Side-chain swaps in a minibinder against ribosomal RNA small subunit methyltransferase G

The surface that the binder covers comprises a helix, the loop that follows it and an adjoining strand of the target, ribosomal RNA small subunit methyltransferase G from Micromonosporaceae. The 64-residue binder meets it with two helices and a C-terminal loop. Every structure and effect described here is predicted, and none rests on a binding measurement.

Target sequence: MTHDDTAAGAAAGPGGTPPGPPPFRPDSPVPADDASTVVDGRAPSPADAVLPPELAGAARTLFGDRLDLAAAYAELLATDGVVRGLIGPREAPRIWDRHLLNCAAVAERIPEGATVLDVGSGAGLPGLVLAIARPDLTVTLIEPLARRTSFLIEAVQQLGLAKMVRVFRGRADEAATGSSGVAPLSGDVVTARAVAPLDRLSAWCLPLAVSGGRLIALKGASAADEIAEHAETVARLGGGEPQVHRCGEGVIDPPTIVVEIVRERMVGPARPKAPKRSRGGRSRRR

Starting binder: SEKEAEEARFQQQIEELLKRIIKENEASDSPAKRERAKGQREYLDEKEAEYKKTGKPVSFSVIN

Backbone model:
């Protein structure tokens, strides 16, 4: 496994207005002897959104005529993403190579016209990148944290993607089972870029895939080891033999490593919680 | 229903956000942002027409 480059949050939408009344309340006091000279935090820098010249060839290849929209998303990540704490200060200079190009390379694995569910989308990685690169897709971003979903909603509206991208406010298991007024979700492809082990990703994601659909998990160098360790669990969850693919080969270096698992059997989520029946059951005759 | 009223208020907040974004993009010096505003206004018009036809609250690309 490479270093945890997916742990950083992702960006927030700009809205185009000055920062409103952000109700940020720091929980840790600043020591008095430091407070007067140093303000912790990095100011947003639009320069972090600038496409490095050495990456221009890859960006044109992966985004094509959608490159201007990718640049608009990079700007949202570098500004609102940093302000809202979804992009760490160390990740902001890496928006193009660590986030946009890395995620866009995965598009080569996605069937034409697919319905994509992006689990743990965060600031929209990889889901929003895929939607930008592939306007033929229908994408749902699955994210439980309200701060992150606020950014996703704003980004979708700012980027003009609202016809093809939706935000599901909730966990993957809630999306798979549905709730009052919300039908269960399913997709041709389920994507995830998370640090979770493959057995957990498979448990969350395979129930969201249609029969014959697939999980595409963005992984690092540990992909083969994770497959070896978790193959039996994946099979019990209804997954087929996991496959490793190197995406963007010859275009980006290093290529993006994905683990692809086809849902070969319809094994559902765990049964619903037991009903609360203790009062009612007592009043019945035996 | 209280959940339906809360959802309606949330969707209204998203609609107000979209209207603000459209106005900003229409006023932008960027030709790309002005072109984006055209698509965003078409989307808003489609949602308003959906509401007029069905009488049901519309969803602005958010579920649950």
């Amino acid at each position: 496994m490479t270093h945890d480059d997916t742990a950083a949050g992702a960006a927030a939408g700009p809205g185009g207005t000055p920062p409103g009344p952000p109700p940020f309340r720091p929980d840790s006091p600043v020591p008095a002897d430091d407070a007067s000279t140093v303000v912790d935090g990095r100011a947003p820098s639009p320069a972090d959104a600038v496409l490095p010249p050495e990456l221009a060839g890859a960006a044109r290849t992966l985004f094509g005529d959608r490159l201007d929209l990718a640049a608009a998303y990079a700007e949202l990540l570098a500004t609102d993403g940093v302000v809202r704490g979804l992009i760490g200060p160390r990740e902001a200079p890496r928006i193009w190579d660590r986030h946009l190009l890395n995620c866009a390379a995965v598009a080569e694995r996605i069937p034409e016209g697919a319905t994509v569910l992006d689990v743990g989308s965060g600031a929209g990685l990889p889901g929003l990148v895929l939607a930008i690169a592939r306007p033929d897709l229908t994408v749902t971003l699955i994210e439980p944290l309200a701060r992150r979903t606020s950014f996703l909603i704003e980004a979708v509206q700012q980027l003009g993607l609202a016809k093809m991208v939706r935000v599901f406010r909730g966990r993957a298991d809630e999306a798979a089972t549905g709730s009052s007024g919300v039908a269960p979700l399913s997709g041709d492809v389920v994507t995830a870029r998370a640090v979770a082990p493959l057995d957990r990703l498979s448990a969350w994601c395979l129930p969201l895939a249609v029969s014959g659909g697939r999980l595409i998990a963005l992984k690092g160098a540990s992909a083969a080891d994770e497959i070896a360790e978790h193959a039996e669990t994946v099979a019990r969850l209804g997954g087929g033999e996991p496959q490793v693919h190197r995406c963007g080969e010859g275009v980006i270096d290093p290529p993006t490593i994905v683990v692809e698992i086809v849902r070969e059997r319809m094994v559902g989520p765990a049964r619903p919680k037991a009903p609360k029946r203790s009062r009612g059951g007592r009043s019945r005759r035996r | 229903s209280e959940k339906e009223a809360e959802e309606a208020r949330f969707q209204q907040q998203i609609e107000e956000l979209l209207k603000r974004i459209i106005k900003e993009n229409e006023a932008s010096d960027s030709p790309a942002k002005r072109e984006r505003a055209k698509g965003q206004r078409e989307y808003l018009d489609e949602k308003e027409a959906e509401y007029k036809k069905t009488g049901k609250p519309v969803s602005f690309s958010v579920i649950n």

Each mutant is made from, and compared with, the best design so far, called the template.

(1) Next to the template, the Tyr43→Trp mutant is predicted to bind far worse. Tyr43, in the binder's second helix, rests against Ala162 and Lys163 of the target loop. The mutant has no reliable docked structure, so its contacts cannot be read, but the larger indole may not fit where the phenol does.

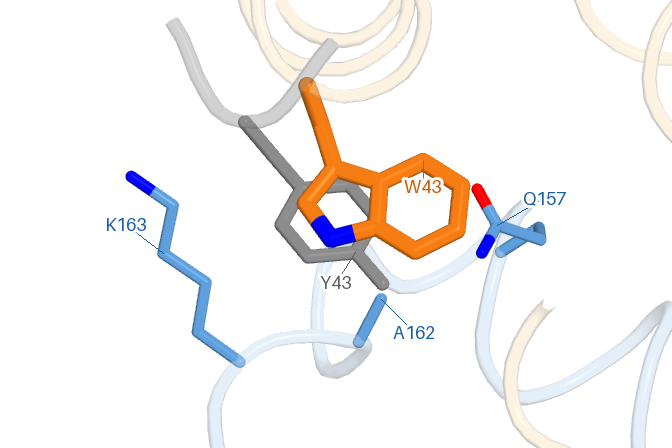
Tyr43→Trp beside target Gln157, Ala162 and Lys163, with the old side chain gray, the new one orange and target residues blue. Each close-up shows one of several predicted models, with close polar atoms joined by dashes; the text goes by what most predictions agree on, which may be fewer bonds.

(2) Ile21→Val likely favors complex formation, and by a large margin. In the first helix, Ile21 lies against target Gln157 and Gln158, whereas valine touches only Gln158. Elsewhere, binder Phe10 gains target Ser150 and binder Leu17 gains Gln158, suggesting that the shorter side chain lets the two helices settle together. This mutant becomes the template.

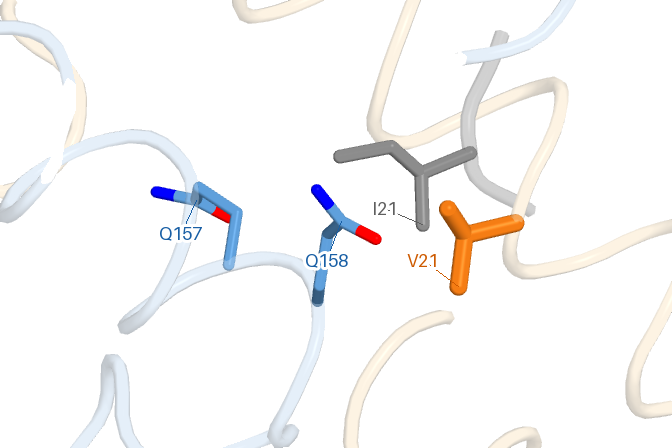
Ile21→Val with target Gln157 and Gln158.

(3) Of the template and the Asn64→Trp mutant, the better predicted binder is the template. The terminal Asn64 contacts target Phe168 and Val182 and hydrogen-bonds with Arg169 through both backbone and side chain. Tryptophan merely leans on Arg169, and binder Val62 loses its contact with that residue. Added bulk appears a poor substitute for the polar bonds.

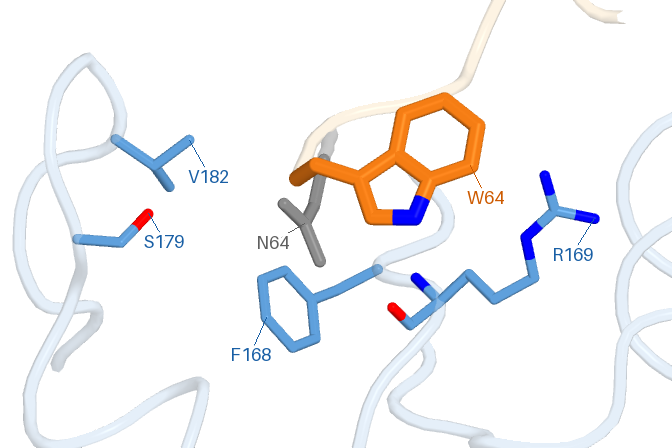
Asn64→Trp with target Phe168, Arg169, Ser179 and Val182.

(4) Given Glu46→Lys, predicted binding drops sharply. Glu46, in the second helix, forms a salt bridge with target Lys163, and the mutant cannot be placed with confidence. Reversing the charge presumably turns an attraction into a repulsion.

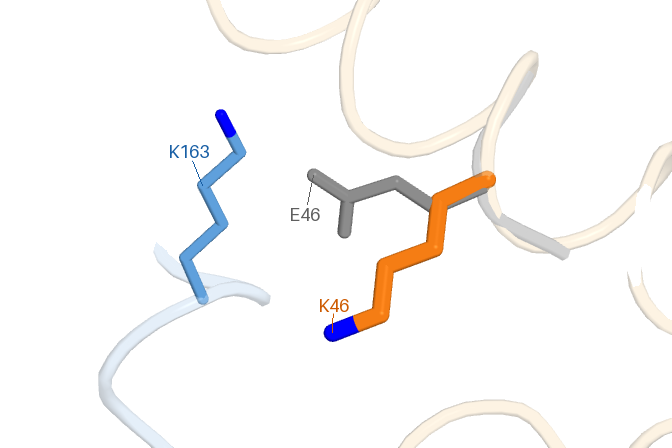
Ser61 aside, Glu46→Lys is laid onto the template's pose beside target Lys163.

(5) Benchmarked against the template, the Ser61→Lys mutant ranks far lower for predicted binding. Ser61, in the C-terminal loop, hydrogen-bonds to target Gln157 and pairs its backbone with that of Val167. No dependable complex emerges with lysine, whose long, charged side chain may be hard to accommodate so near the target strand.

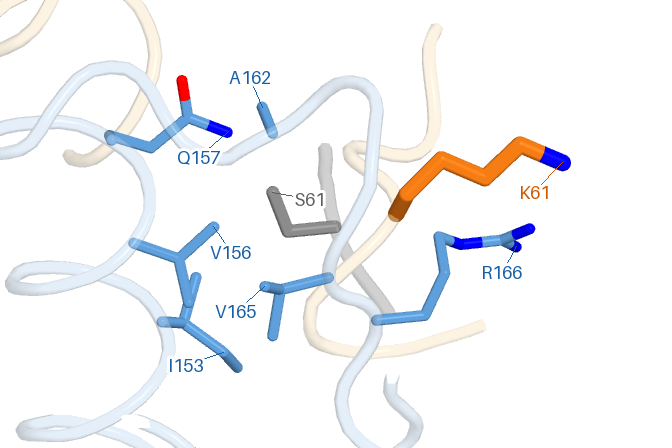
Ser61→Lys laid onto the template's pose, among target Ile153, Val156, Gln157, Ala162, Val165 and Arg166.

(6) With Glu24→Phe, modelled binding weakens greatly. Glu24, in the first helix, has no persistent contact with the target, yet the mutant lacks a credible binding mode. The contacts do not explain this loss.

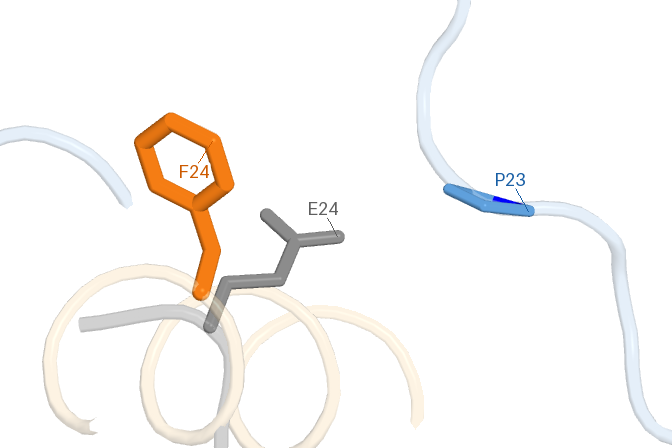
Glu24→Phe laid onto the template's pose, with target Pro23.

(7) The mutant combining Phe10→Tyr, Val62→Ala and Ile63→Tyr is predicted to bind far worse than the template. Phe10, in the first helix, covers target Ser150 and Ile153, and Val62 lies against Ile153 and Arg169. Ile63 contacts Arg166 and Phe168 while its backbone bonds to Val167 and Arg169. The mutant's placement is uncertain. Together the swaps may disrupt this nonpolar packing, but none can be blamed individually.

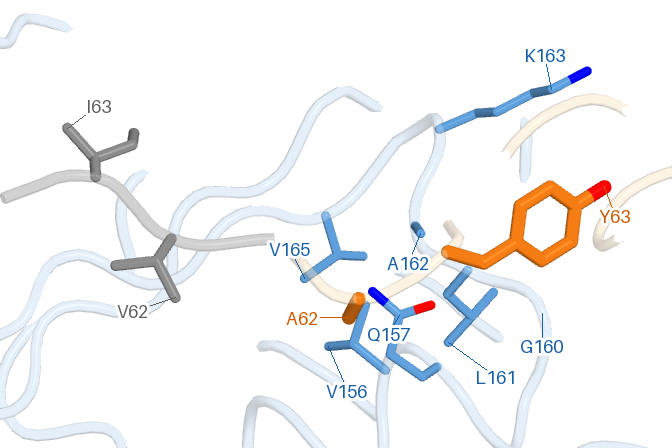
Ile63→Tyr and Val62→Ala laid onto the template's pose, with target Val156, Gln157, Gly160 to Lys163 and Val165.

(8) Together, Arg20→Gln, Tyr43→Glu and Phe60→Gln likely disfavor complex formation strongly. Arg20, in the first helix, makes no lasting target contact, Tyr43 lies on target Ala162 and Lys163, and the loop residue Phe60 only grazes Ile153 and Gln157. No convincing complex is found. Losing the aromatic rings could harm the interface or the binder's own fold, though the effects cannot be separated.

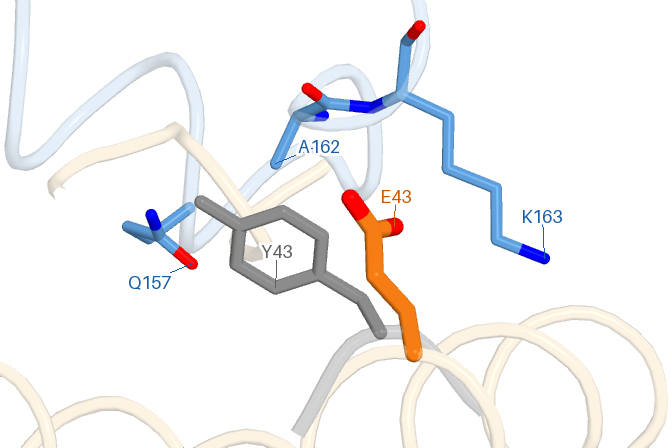
Tyr43→Glu laid onto the template's pose, with target Gln157, Ala162 and Lys163.

(9) Between the template and the Ile63→Val mutant, the better predicted binder is the mutant. Valine keeps the contacts with target Arg166 and Phe168 and the backbone bond to Val167. The backbone bond to Arg169 is lost, while binder Asn64 now packs against that arginine. Valine's β-branched shape suits an extended chain, and its smaller size may ease the fit. The swap is carried forward.

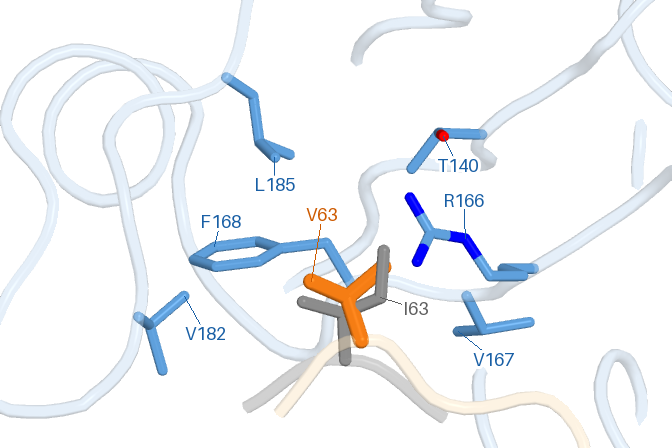
Ile63→Val with target Thr140, Arg166, Val167, Phe168, Val182 and Leu185.

(10) Predicted binding falls steeply given Arg36→Asn. Arg36, in the second helix, forms a salt bridge with target Asp68 and lies over Leu159 and Gly160. Asparagine keeps Gly160 and hydrogen-bonds to the Leu159 backbone, but the bridge is gone and the binder shifts. Binder Gln40 loses its bonds to the backbone of Gln157 and Gln158, and Val62 parts from Arg169. In this setting, the new bond apparently fails to compensate.

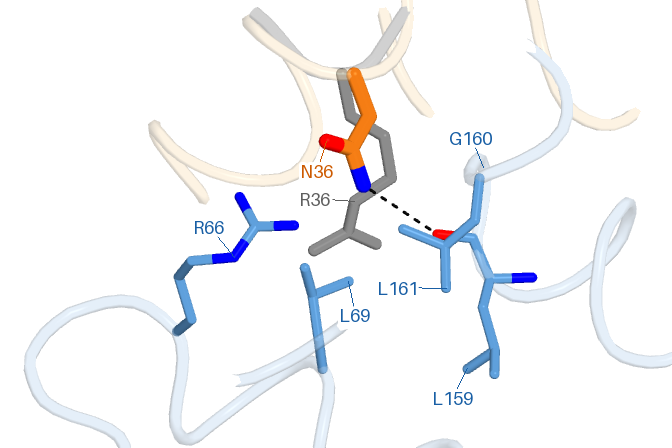
Arg36→Asn with the old binder laid onto the new pose, near target Arg66, Leu69, Leu159, Gly160 and Leu161.

(11) Set against the template, the mutant carrying Arg36→Asn, Glu46→Asp and Ser61→Asn ranks higher for predicted binding. Asn36 again gives up the Asp68 bridge and bonds to the Leu159 backbone, but now also reaches target Arg66. Asp46 preserves the salt bridge with Lys163. Asn61 retains serine's bonds, packs against Val156 and Ala162, and adds hydrogen bonds to the backbone of Ala162 and Val165. The first helix gains contacts with Glu154 and Gln157, although binder Gln40 again loses its backbone partners and Asn64 leaves Val182. Since Arg36→Asn alone is harmful, the gain depends on one or both accompanying swaps. The Asn61 network is a plausible source, but it is not isolated. All three swaps enter the template.

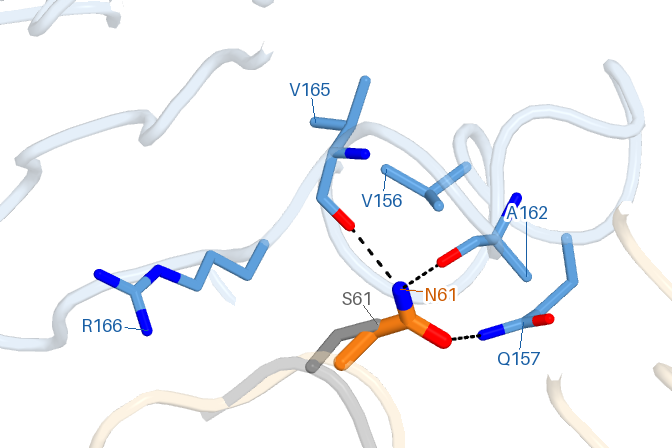
Ser61→Asn with the old binder laid onto the new pose, among target Val156, Gln157, Ala162, Val165 and Arg166.

(12) With Asn61→Ile, computed binding weakens severely, and no trustworthy complex remains. Isoleucine is similar in size to asparagine, but its side chain cannot hydrogen-bond to target Gln157 or the backbone of Ala162 and Val165. Taken with the lysine result, this suggests a site suited to short, neutral, polar residues.

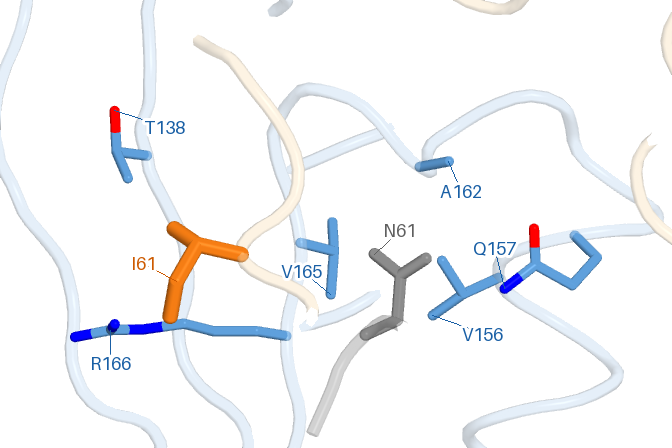
Asn61→Ile laid onto the template's pose, with target Thr138, Val156, Gln157, Ala162, Val165 and Arg166.

(13) Relative to the template, the Gln40→Met mutant is expected to bind far worse. Gln40, in the second helix, now only rests on target Gly160, and the mutant does not dock convincingly. That contact hardly explains so large an effect, though an amide may suit the exposed loop backbone better than a thioether does.

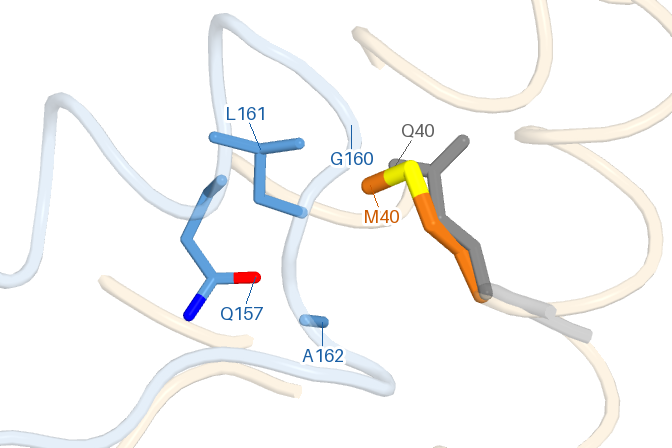
Gln40→Met laid onto the template's pose, with target Gln157, Gly160, Leu161 and Ala162.

(14) Asn64→Val likely disfavors complex formation to a large degree. Asn64 packs against target Phe168 and Arg169 and hydrogen-bonds with the latter, while the valine mutant has no well-defined position on the target. Like tryptophan, valine lacks the amide, which points to polar bonding, more than size, as the requirement.

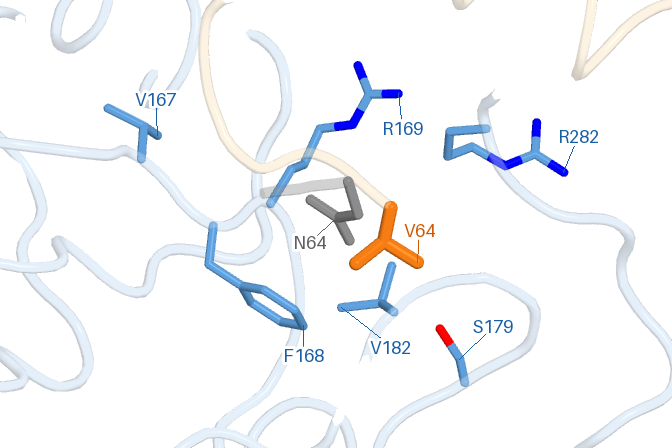
Asn64→Val with target Val167, Phe168, Arg169, Ser179, Val182 and Arg282.

(15) Comparing the template with the mutant bearing Leu17→Thr, Asn36→Ser and Asn64→Phe, the better predicted binder is the template by far. Leu17 spans Glu154, Gln157 and Gln158 on the target helix, Asn36 bonds to Arg66 and Leu159, and Asn64 holds Arg169. The mutant yields no reliable complex. Shortening the first two side chains and removing the terminal amide could each contribute.

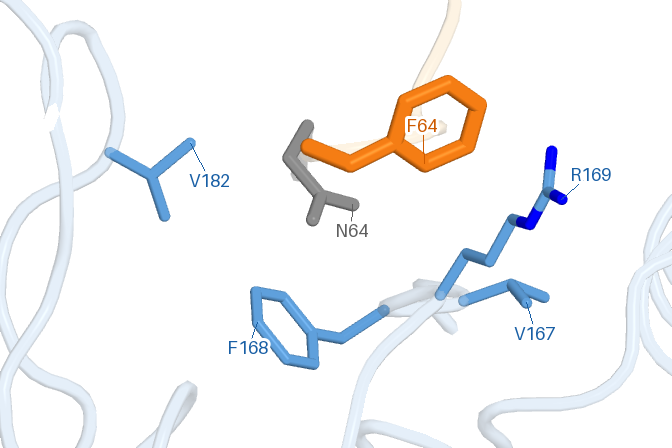
Asn64→Phe with target Val167, Phe168, Arg169 and Val182.

The best design overall is mutant 11, which differs from the start by Ile21→Val, Arg36→Asn, Glu46→Asp, Ser61→Asn and Ile63→Val. It is predicted to bind far better than the starting binder, through a confidently modelled interface.

Final binder: SEKEAEEARFQQQIEELLKRVIKENEASDSPAKRENAKGQREYLDDKEAEYKKTGKPVSFNVVN

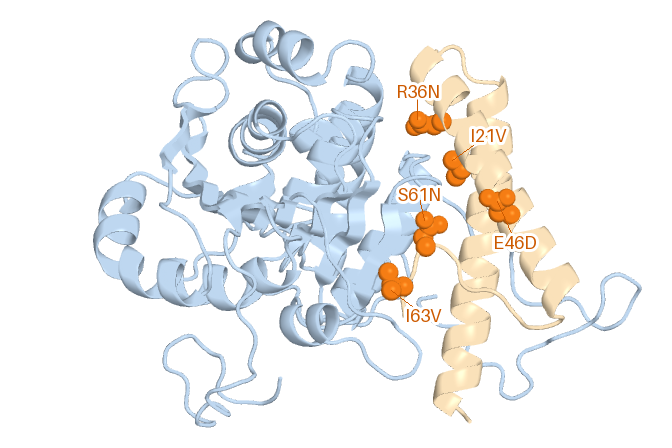
The final complex, with the target pale blue, the binder pale orange and side chains that differ from the start as orange spheres.

Along the target helix, the predictions favor a nonpolar face of binder Phe10, Ile14, Leu17 and Val21, with valine preferred to isoleucine at 21. At the target loop they favor Gln40, Tyr43 and an acid at 46 facing Lys163. Along the target strand they favor backbone pairing with Val167, a short polar residue at 61, compact valines at 62 and 63, and the Asn64 amide at Arg169, which also forms a salt bridge with binder Glu7. Asparagine at 36 is supported only in the company of Asp46 and Asn61. They argue against a positive charge at 46, lysine or isoleucine at 61, tryptophan at 43, phenylalanine at 24, and hydrophobic replacements for the amides at 40 and 64.